# Nanobody variants against a bacterial Rrf2 family transcriptional regulator

The target, an Rrf2 family transcriptional regulator: MNLTKKSSYGLIATLELAHASEAAPQSASSIAEQYSLPVSFIEKILHELRHAGLVRSKQGRTGGYFLARPPQDISVRDVLEALGESLDLVGCLNSASHCGLTDCCPTQGAWRHIDTRFKRLLDSLSLQSLLHSEDLTP

The starting nanobody, numbered sequentially along its chain: QWQLVESGGGLVQAGGSLRLSCTASGFDLIFYVVGWYRQTAGNEREWVAFISLVQRTKYADSVKGRFTISRDNAKNTVYLQMNSLKPEDTAVYYCATRSIFDPEYLSWGQGTPVTVSS

The two are predicted to dock like this:
Amino acid sequence: MNLTKKSSYGLIATLELAHASEAAPQSASSIAEQYSLPVSFIEKILHELRHAGLVRSKQGRTGGYFLARPPQDISVRDVLEALGESLDLVGCLNSASHCGLTDCCPTQGAWRHIDTRFKRLLDSLSLQSLLHSEDLTP
Amino acid sequence: QWQLVESGGGLVQAGGSLRLSCTASGFDLIFYVVGWYRQTAGNEREWVAFISLVQRTKYADSVKGRFTISRDNAKNTVYLQMNSLKPEDTAVYYCATRSIFDPEYLSWGQGTPVTVSS
Repeated sequence: MNLTKKSSYGLIATLELAHASEAAPQSASSIAEQYSLPVSFIEKILHELRHAGLVRSKQGRTGGYFLARPPQDISVRDVLEALGESLDLVGCLNSASHCGLTDCCPTQGAWRHIDTRFKRLLDSLSLQSLLHSEDLTP
Repeated sequence: QWQLVESGGGLVQAGGSLRLSCTASGFDLIFYVVGWYRQTAGNEREWVAFISLVQRTKYADSVKGRFTISRDNAKNTVYLQMNSLKPEDTAVYYCATRSIFDPEYLSWGQGTPVTVSS
């Protein structure tokens, strides 16, 4: 699994929005300008985050975006899944169908165990904890 | 191969300016906080400046108003613009990086020497 450019800047965008609010929302163009990215790229990210319920928008001249929930209530997993990242470490872990007696990979049990722990780790990393780590000096 | 490479050091007269660069290769600085430190002979490394992934900055009191830290993620590089240099700024300057996902691990460059003559 590799993080896409969309997912990386999606996480950066949510950290930027953690400093915004409904009273002082941040525009897609402001974020795009800060990172020298096309506005359409940021708008796509923000649209997907809004569709997933992580971000809200306010219309009008003073409009923009802000987090829909406090940063302690949004995890890295939430952001990655909102942006379409598959978090399965191997393909046979997809839960698309019942497999019954499948042993399509002799190591599938071990991979399922590791996969579960990886997802728990991502669930445990809130935007608030990342904001705290961001503020630490070496 | 992971590397942090500092550059831009040298000899400069008091009142002059230098720009230091810290370039990462083998990894992407986008999720790293970056700091500049300096060290004189016989002393511990002293923190100078810090920049976060969302470009928030902090400075040691001794350099506020004279030094500016910035980052360019497209070039995978962090800069330290040093203006109004004083002989007291003479040191070896190091950049250091820390992933926001593992705040206990700090990775260092090899350093670039700066000498400010009176």

No binding measurements lie behind this document; every structure and outcome is a prediction.

## 1. L53Y, V54K and I100Y

The first variant combined L53Y and V54K in CDR2 with I100Y in CDR3, and was predicted to bind worse than the starting nanobody, which remained the reference. L53 had rested on target I12 and E134, V54 on L15, E16 and E134, and I100 on L130. No reliable pose emerged. Larger, more polar side chains may have suited these helical surfaces poorly, but no single swap could be blamed.

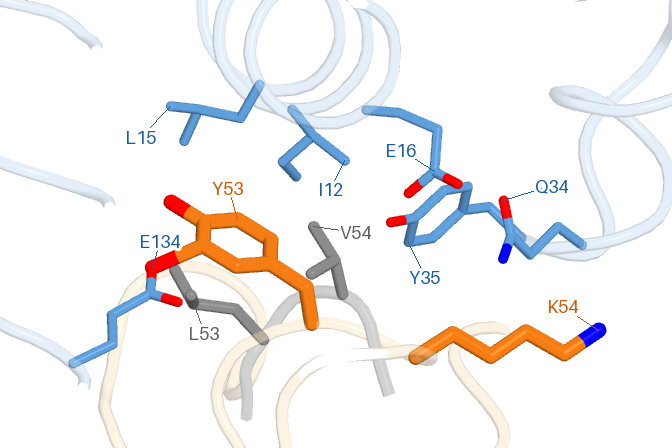
L53Y and V54K, with old side chains in gray, new ones in orange, and target I12, L15, E16 and E134 in blue. Dashes in these pictures mark polar contacts in a single prediction; the description keeps to bonds found in a majority of the models.

## 2. R56F

R56F, in CDR2, was predicted to bind worse than the reference. The arginine had lain against target H19 and hydrogen-bonded to it. The variant could not be placed confidently, but a phenylalanine side chain cannot form that bond, which may explain the loss.

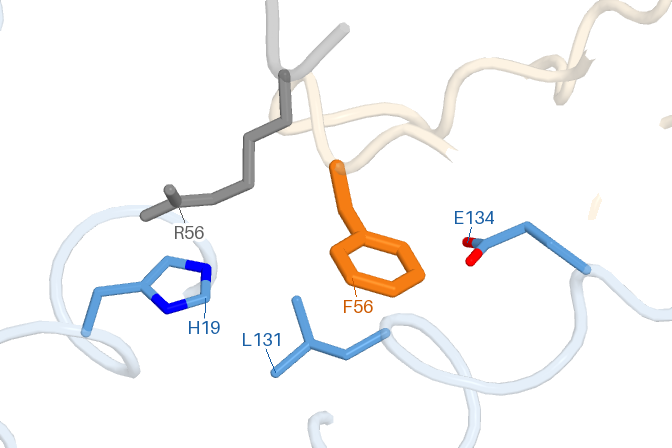
R56F beside target H19, L131 and E134.

## 3. I100L

With the CDR3 swap I100L, predicted binding was worse. I100 had contacted target L130, whereas the leucine's placement was uncertain. The two side chains share size and hydrophobicity but branch at different carbons, suggesting that shape mattered here.

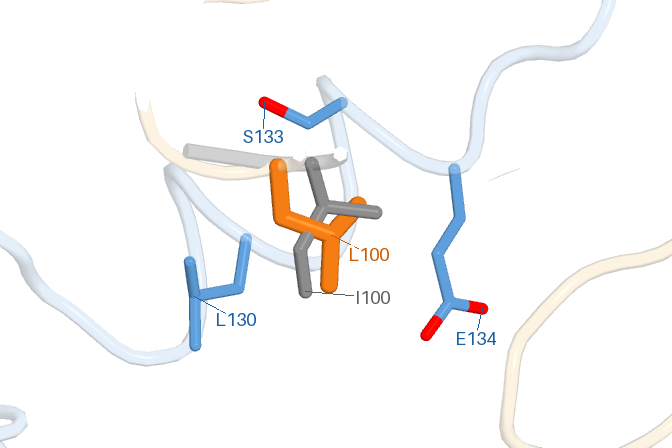
I100L with target L130, S133 and E134.

## 4. L106T

L106T, in CDR3, was predicted to bind better and became the reference. Like leucine, threonine met P138, the target's last residue. Binder V33 and A96 now reached that proline too, although Y37 stopped packing against it, and binder R98 gained a hydrogen bond to target S133. The smaller side chain may have given the target's tail room to settle.

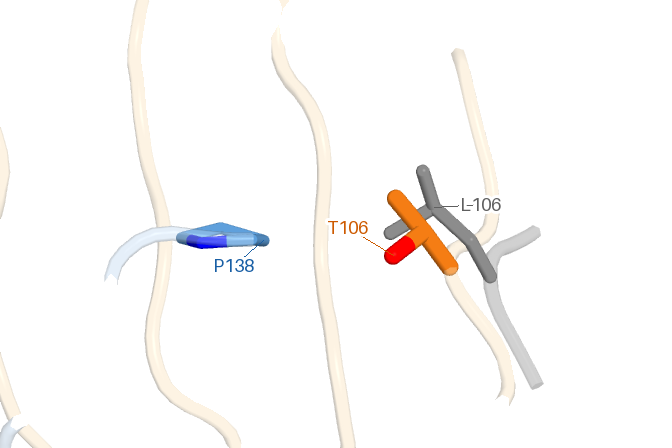
L106T next to target P138.

## 5. F31T, V33K and I100V

Together, F31T and V33K in CDR1 and I100V in CDR3 gave better predicted binding, and all three were carried forward. T31 kept the contact with target S8 but gave up L11 and I12. K33 traded packing on target E134 and P138 for a hydrogen bond to S133, while V100 retained only target L130.

Elsewhere, binder L53 reached target L15, F101 reached M1, and N73 hydrogen-bonded to Y9, though binder Y37 lost its bond to the P138 backbone. This variant alone could not show which swap helped.

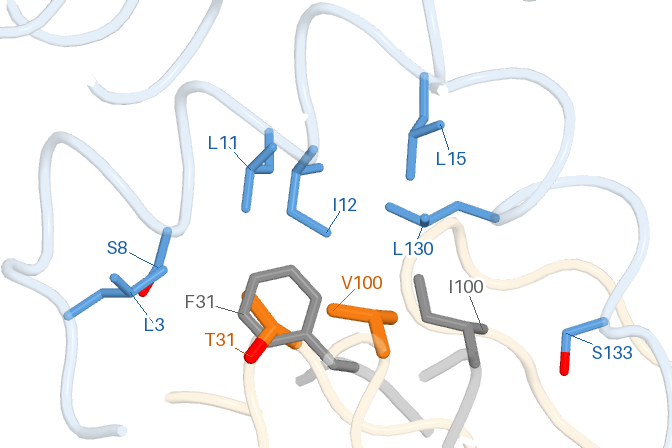
F31T and I100V among target S8, L11, I12, L130 and S133.

## 6. I30M

Predicted binding was far worse after the CDR1 swap I30M. In the reference, I30 sat against S8 and Y9 on a target helix; the variant had no dependable pose. Methionine is longer and more flexible, and may have fitted that surface less snugly.

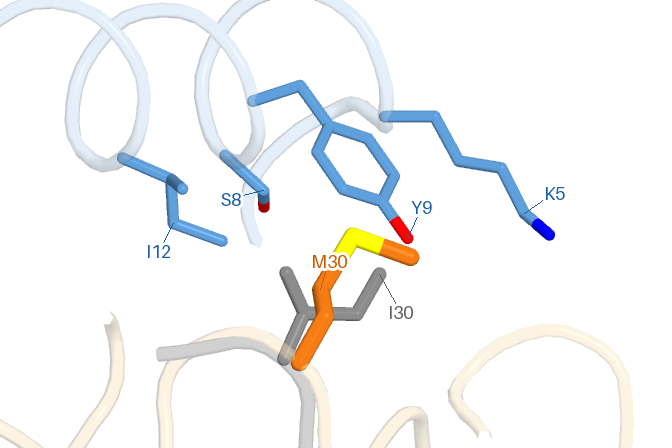
I30M near target K5, S8, Y9 and I12.

## 7. T31F

T31F restored the original CDR1 residue and was predicted to bind far worse. Where threonine touched only target S8, phenylalanine also covered L11 and I12, and binder I30 regained I12. However, binder F101 lost target M1, L3 and L122.

The two rings may have competed for neighboring space, so that extra contacts at one position came at another's expense. This single swap supported keeping T31.

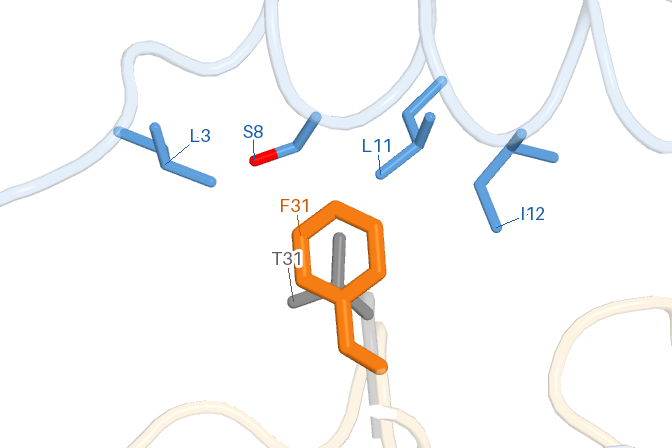
T31F with target L3, S8, L11 and I12.

## 8. I30R, T31N and F101L

A variant carrying I30R and T31N in CDR1 and F101L in CDR3 was predicted to bind far worse. I30 and T31 had met the target around S8, while F101 had nestled among target M1, L3, L11, V76 and L122. Leucine may have underfilled that hydrophobic cluster, but with simultaneous swaps and no trustworthy pose, the cause stayed open.

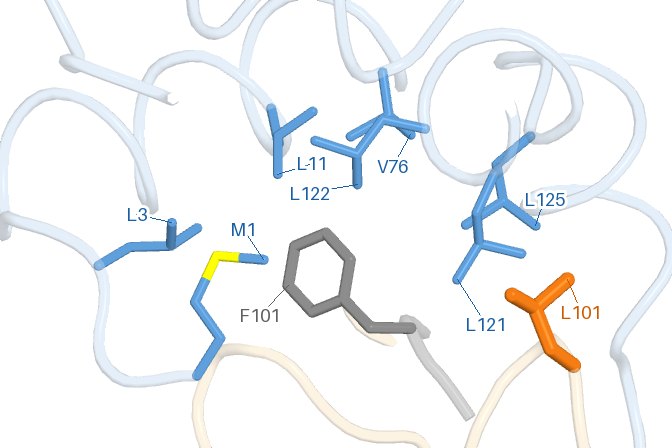
F101L, with the variant overlaid on the reference's pose, amid target M1, L3, L11, V76 and L122.

## 9. K58S

The CDR2 swap K58S made predicted binding far worse. K58 had only grazed target E134 and D135, and the variant's placement was unresolved. Such light contact did not explain so large a drop, although lysine's positive charge may have attracted those acidic residues from a distance.

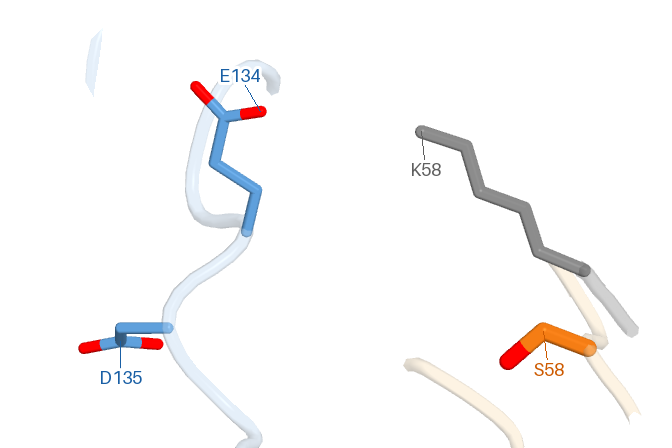
K58S beside target E134 and D135.

## 10. T31K, F50Y and V100F

T31K, F50Y and V100F, one swap in each CDR, produced a variant predicted to bind far worse. The original residues had leaned on target S8, E134 and L130, respectively. Every replacement was larger, so crowding was plausible, but no convincing pose showed where it might have occurred.

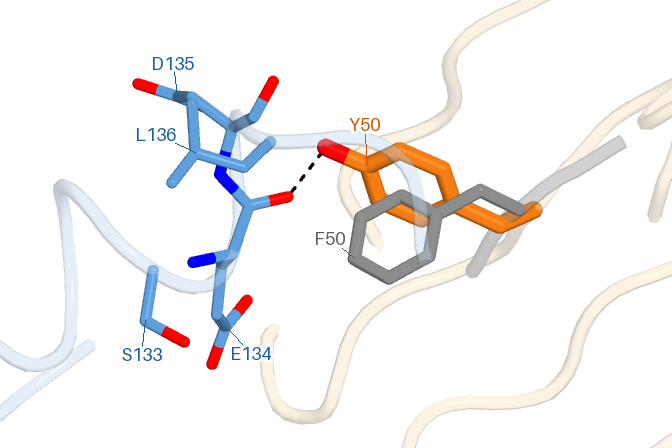
F50Y near target S133, E134, D135 and L136.

## 11. D28T

With D28T in CDR1, the nanobody was predicted to bind far worse. D28 had merely brushed target N2, and the variant yielded no reliable arrangement, so contacts left this result unexplained. Aspartate may have helped shape the loop or complemented the charge of nearby target K5.

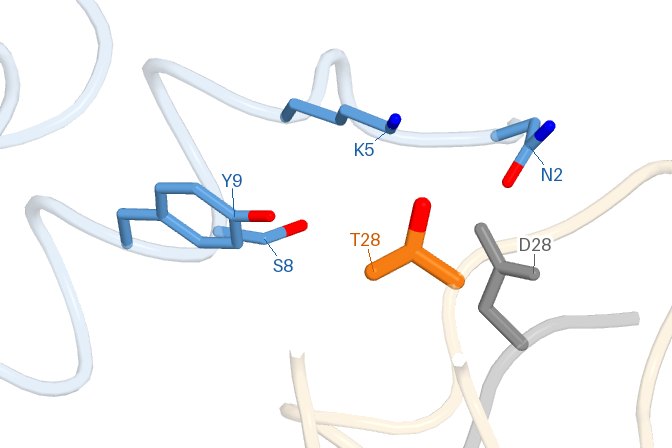
D28T with target N2, K5, S8 and Y9.

## 12. K33V

K33V, a return to the starting CDR1 residue, was predicted to bind better and became the new reference. Valine gave up lysine's hydrogen bond to target S133 and packed against E134 and P138. Binder Y37 recovered its bond to the P138 backbone, L53 regained target E134, and K58 formed a salt bridge with target D135, although F101 lost target L122.

A compact nonpolar residue apparently seated the target's tail better. Variant 5 had therefore probably improved despite its lysine, a reminder to test combined swaps separately.

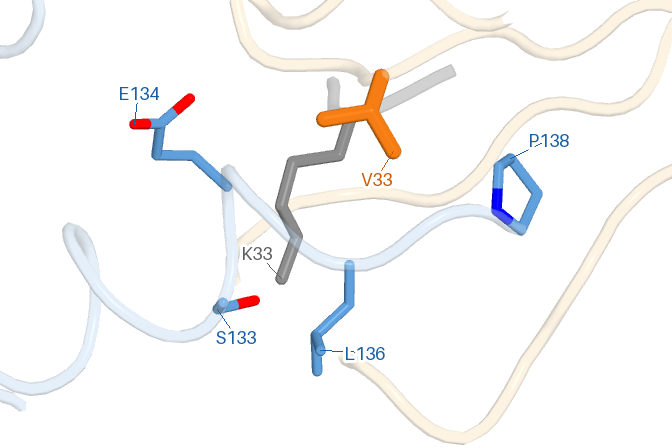
K33V among target S133, E134, L136 and P138.

## 13. V100L

V100L, in CDR3, was predicted to bind far worse. Valine had touched target L130 and E134 and hydrogen-bonded through its backbone to S133; leucine kept only L130. Binder V33 and Y37 also lost their hold on target P138, and R56 lost its salt bridge with target D135. As in variant 3, the position seemed to prefer a side chain branched close to the backbone.

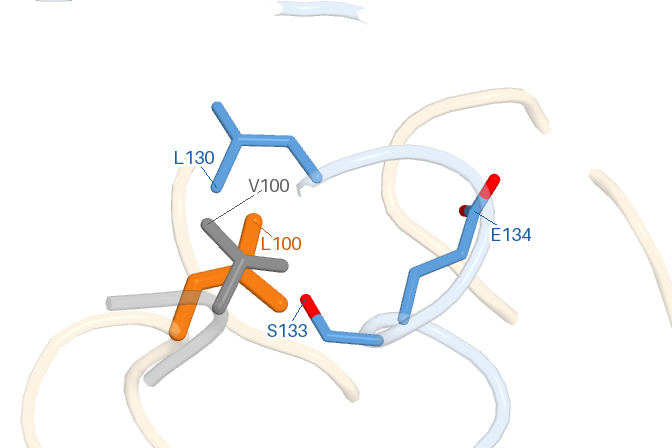
V100L beside target L130, S133 and E134.

## 14. F101Y

Adding a hydroxyl through the CDR3 swap F101Y left predicted binding far worse. F101 had been surrounded by target M1, L3, L11, V76 and L130. The tyrosine variant could not be positioned reliably, but burying a polar group among those nonpolar side chains would probably have been costly.

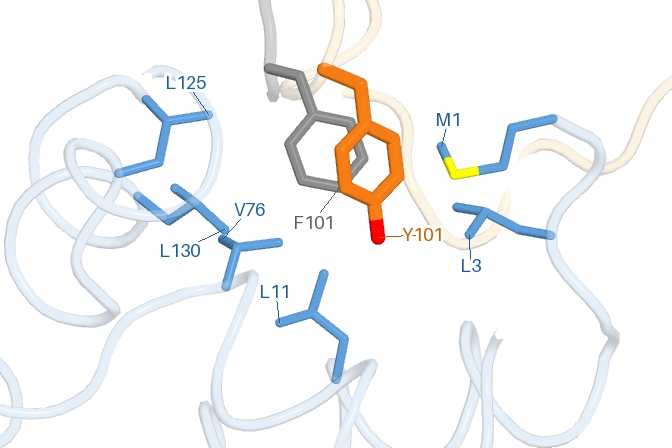
F101Y amid target M1, L3, L11, V76, L125 and L130.

## 15. I30L, R98N and T106Y

Combining I30L in CDR1 with R98N and T106Y in CDR3 gave far worse predicted binding. I30 had contacted target S8 and Y9, R98 had hydrogen-bonded to S133 and L136, and T106 had adjoined P138. Asparagine may have been too short, or tyrosine too bulky, but the pose was uncertain and the effects were inseparable.

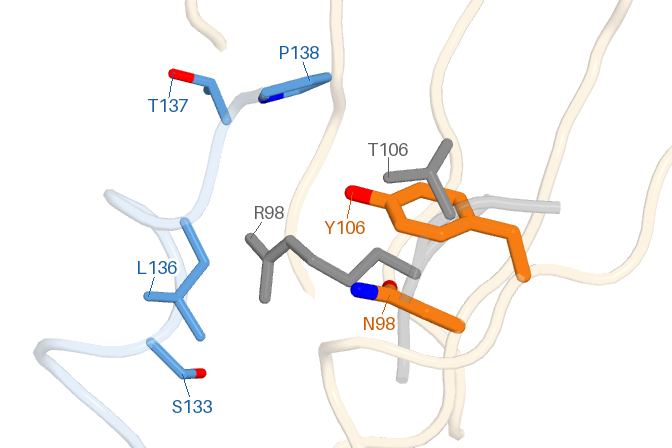
R98N and T106Y near target S133, L136, T137 and P138.

## 16. R98E

The CDR3 charge reversal R98E was predicted to bind far worse. Arginine had hydrogen-bonded to the target backbone at S133 and L136 and to the S133 side chain, while lying against L136 and P138. No credible pose was found. Glutamate cannot donate those bonds, and the target's acidic tail may also have repelled it.

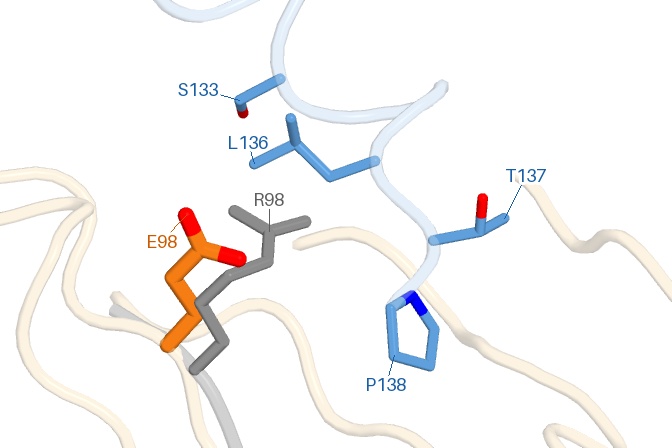
R98E with target S133, L136, T137 and P138.

## 17. V34A, S52Y and Q55S

V34A in CDR1, joined by S52Y and Q55S in CDR2, was predicted to bind far worse. Binder V34 had scarcely reached target P138, but S52 had hydrogen-bonded to target E134, and Q55 had bonded to the backbone of target Q34 and rested on Y35. Losing those bonds may have mattered, though the variant lacked a dependable pose and no swap was tested alone.

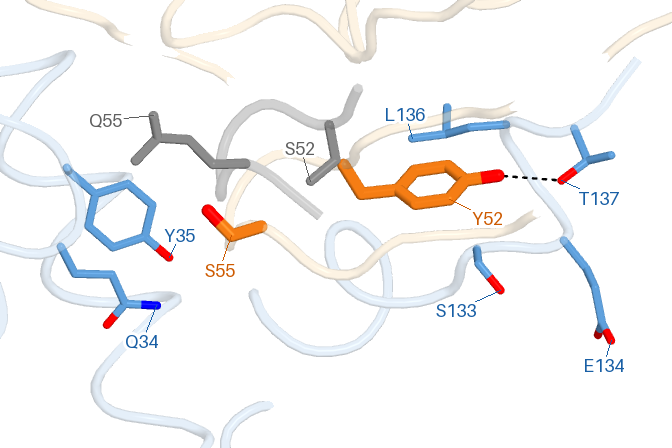
S52Y and Q55S near target Q34, Y35, S133 and E134.

## What this target wants from a binder

The best design was variant 12, which differed from the start by F31T, I100V and L106T. It was predicted to bind far better than the start, with moderate confidence in its modelled interface.

Its sequence: QWQLVESGGGLVQAGGSLRLSCTASGFDLITYVVGWYRQTAGNEREWVAFISLVQRTKYADSVKGRFTISRDNAKNTVYLQMNSLKPEDTAVYYCATRSVFDPEYTSWGQGTPVTVSS

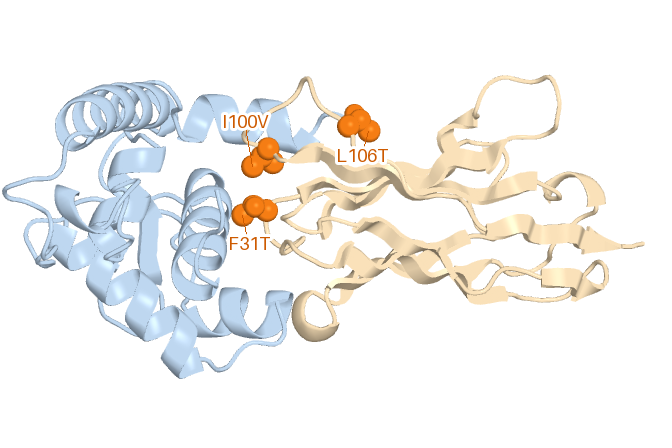
The final complex, with the target in pale blue, the nanobody in pale orange, and the side chains changed by F31T, I100V and L106T as orange spheres.

At the target's hydrophobic cluster of M1, L3, L11, V76 and L130, the predictions favored the nonpolar ring of binder F101, with compact, beta-branched V100 beside it. Along the target helix spanning S8 to L15, they favored binder I30 and a small T31, while L53 and V54 supplied aliphatic packing.

For the target's tail, S133 to P138, they favored small residues at binder V33 and T106 and positive, hydrogen-bonding side chains at R56, K58 and R98. Binder Y37 and S52 added hydrogen bonds there, and W47 and F50 added aromatic packing.

The predictions argued against phenylalanine at binder position 31, lysine at 33, leucine at 100, tyrosine at 101, methionine at 30, threonine at 28, and removing the positive charges facing the tail.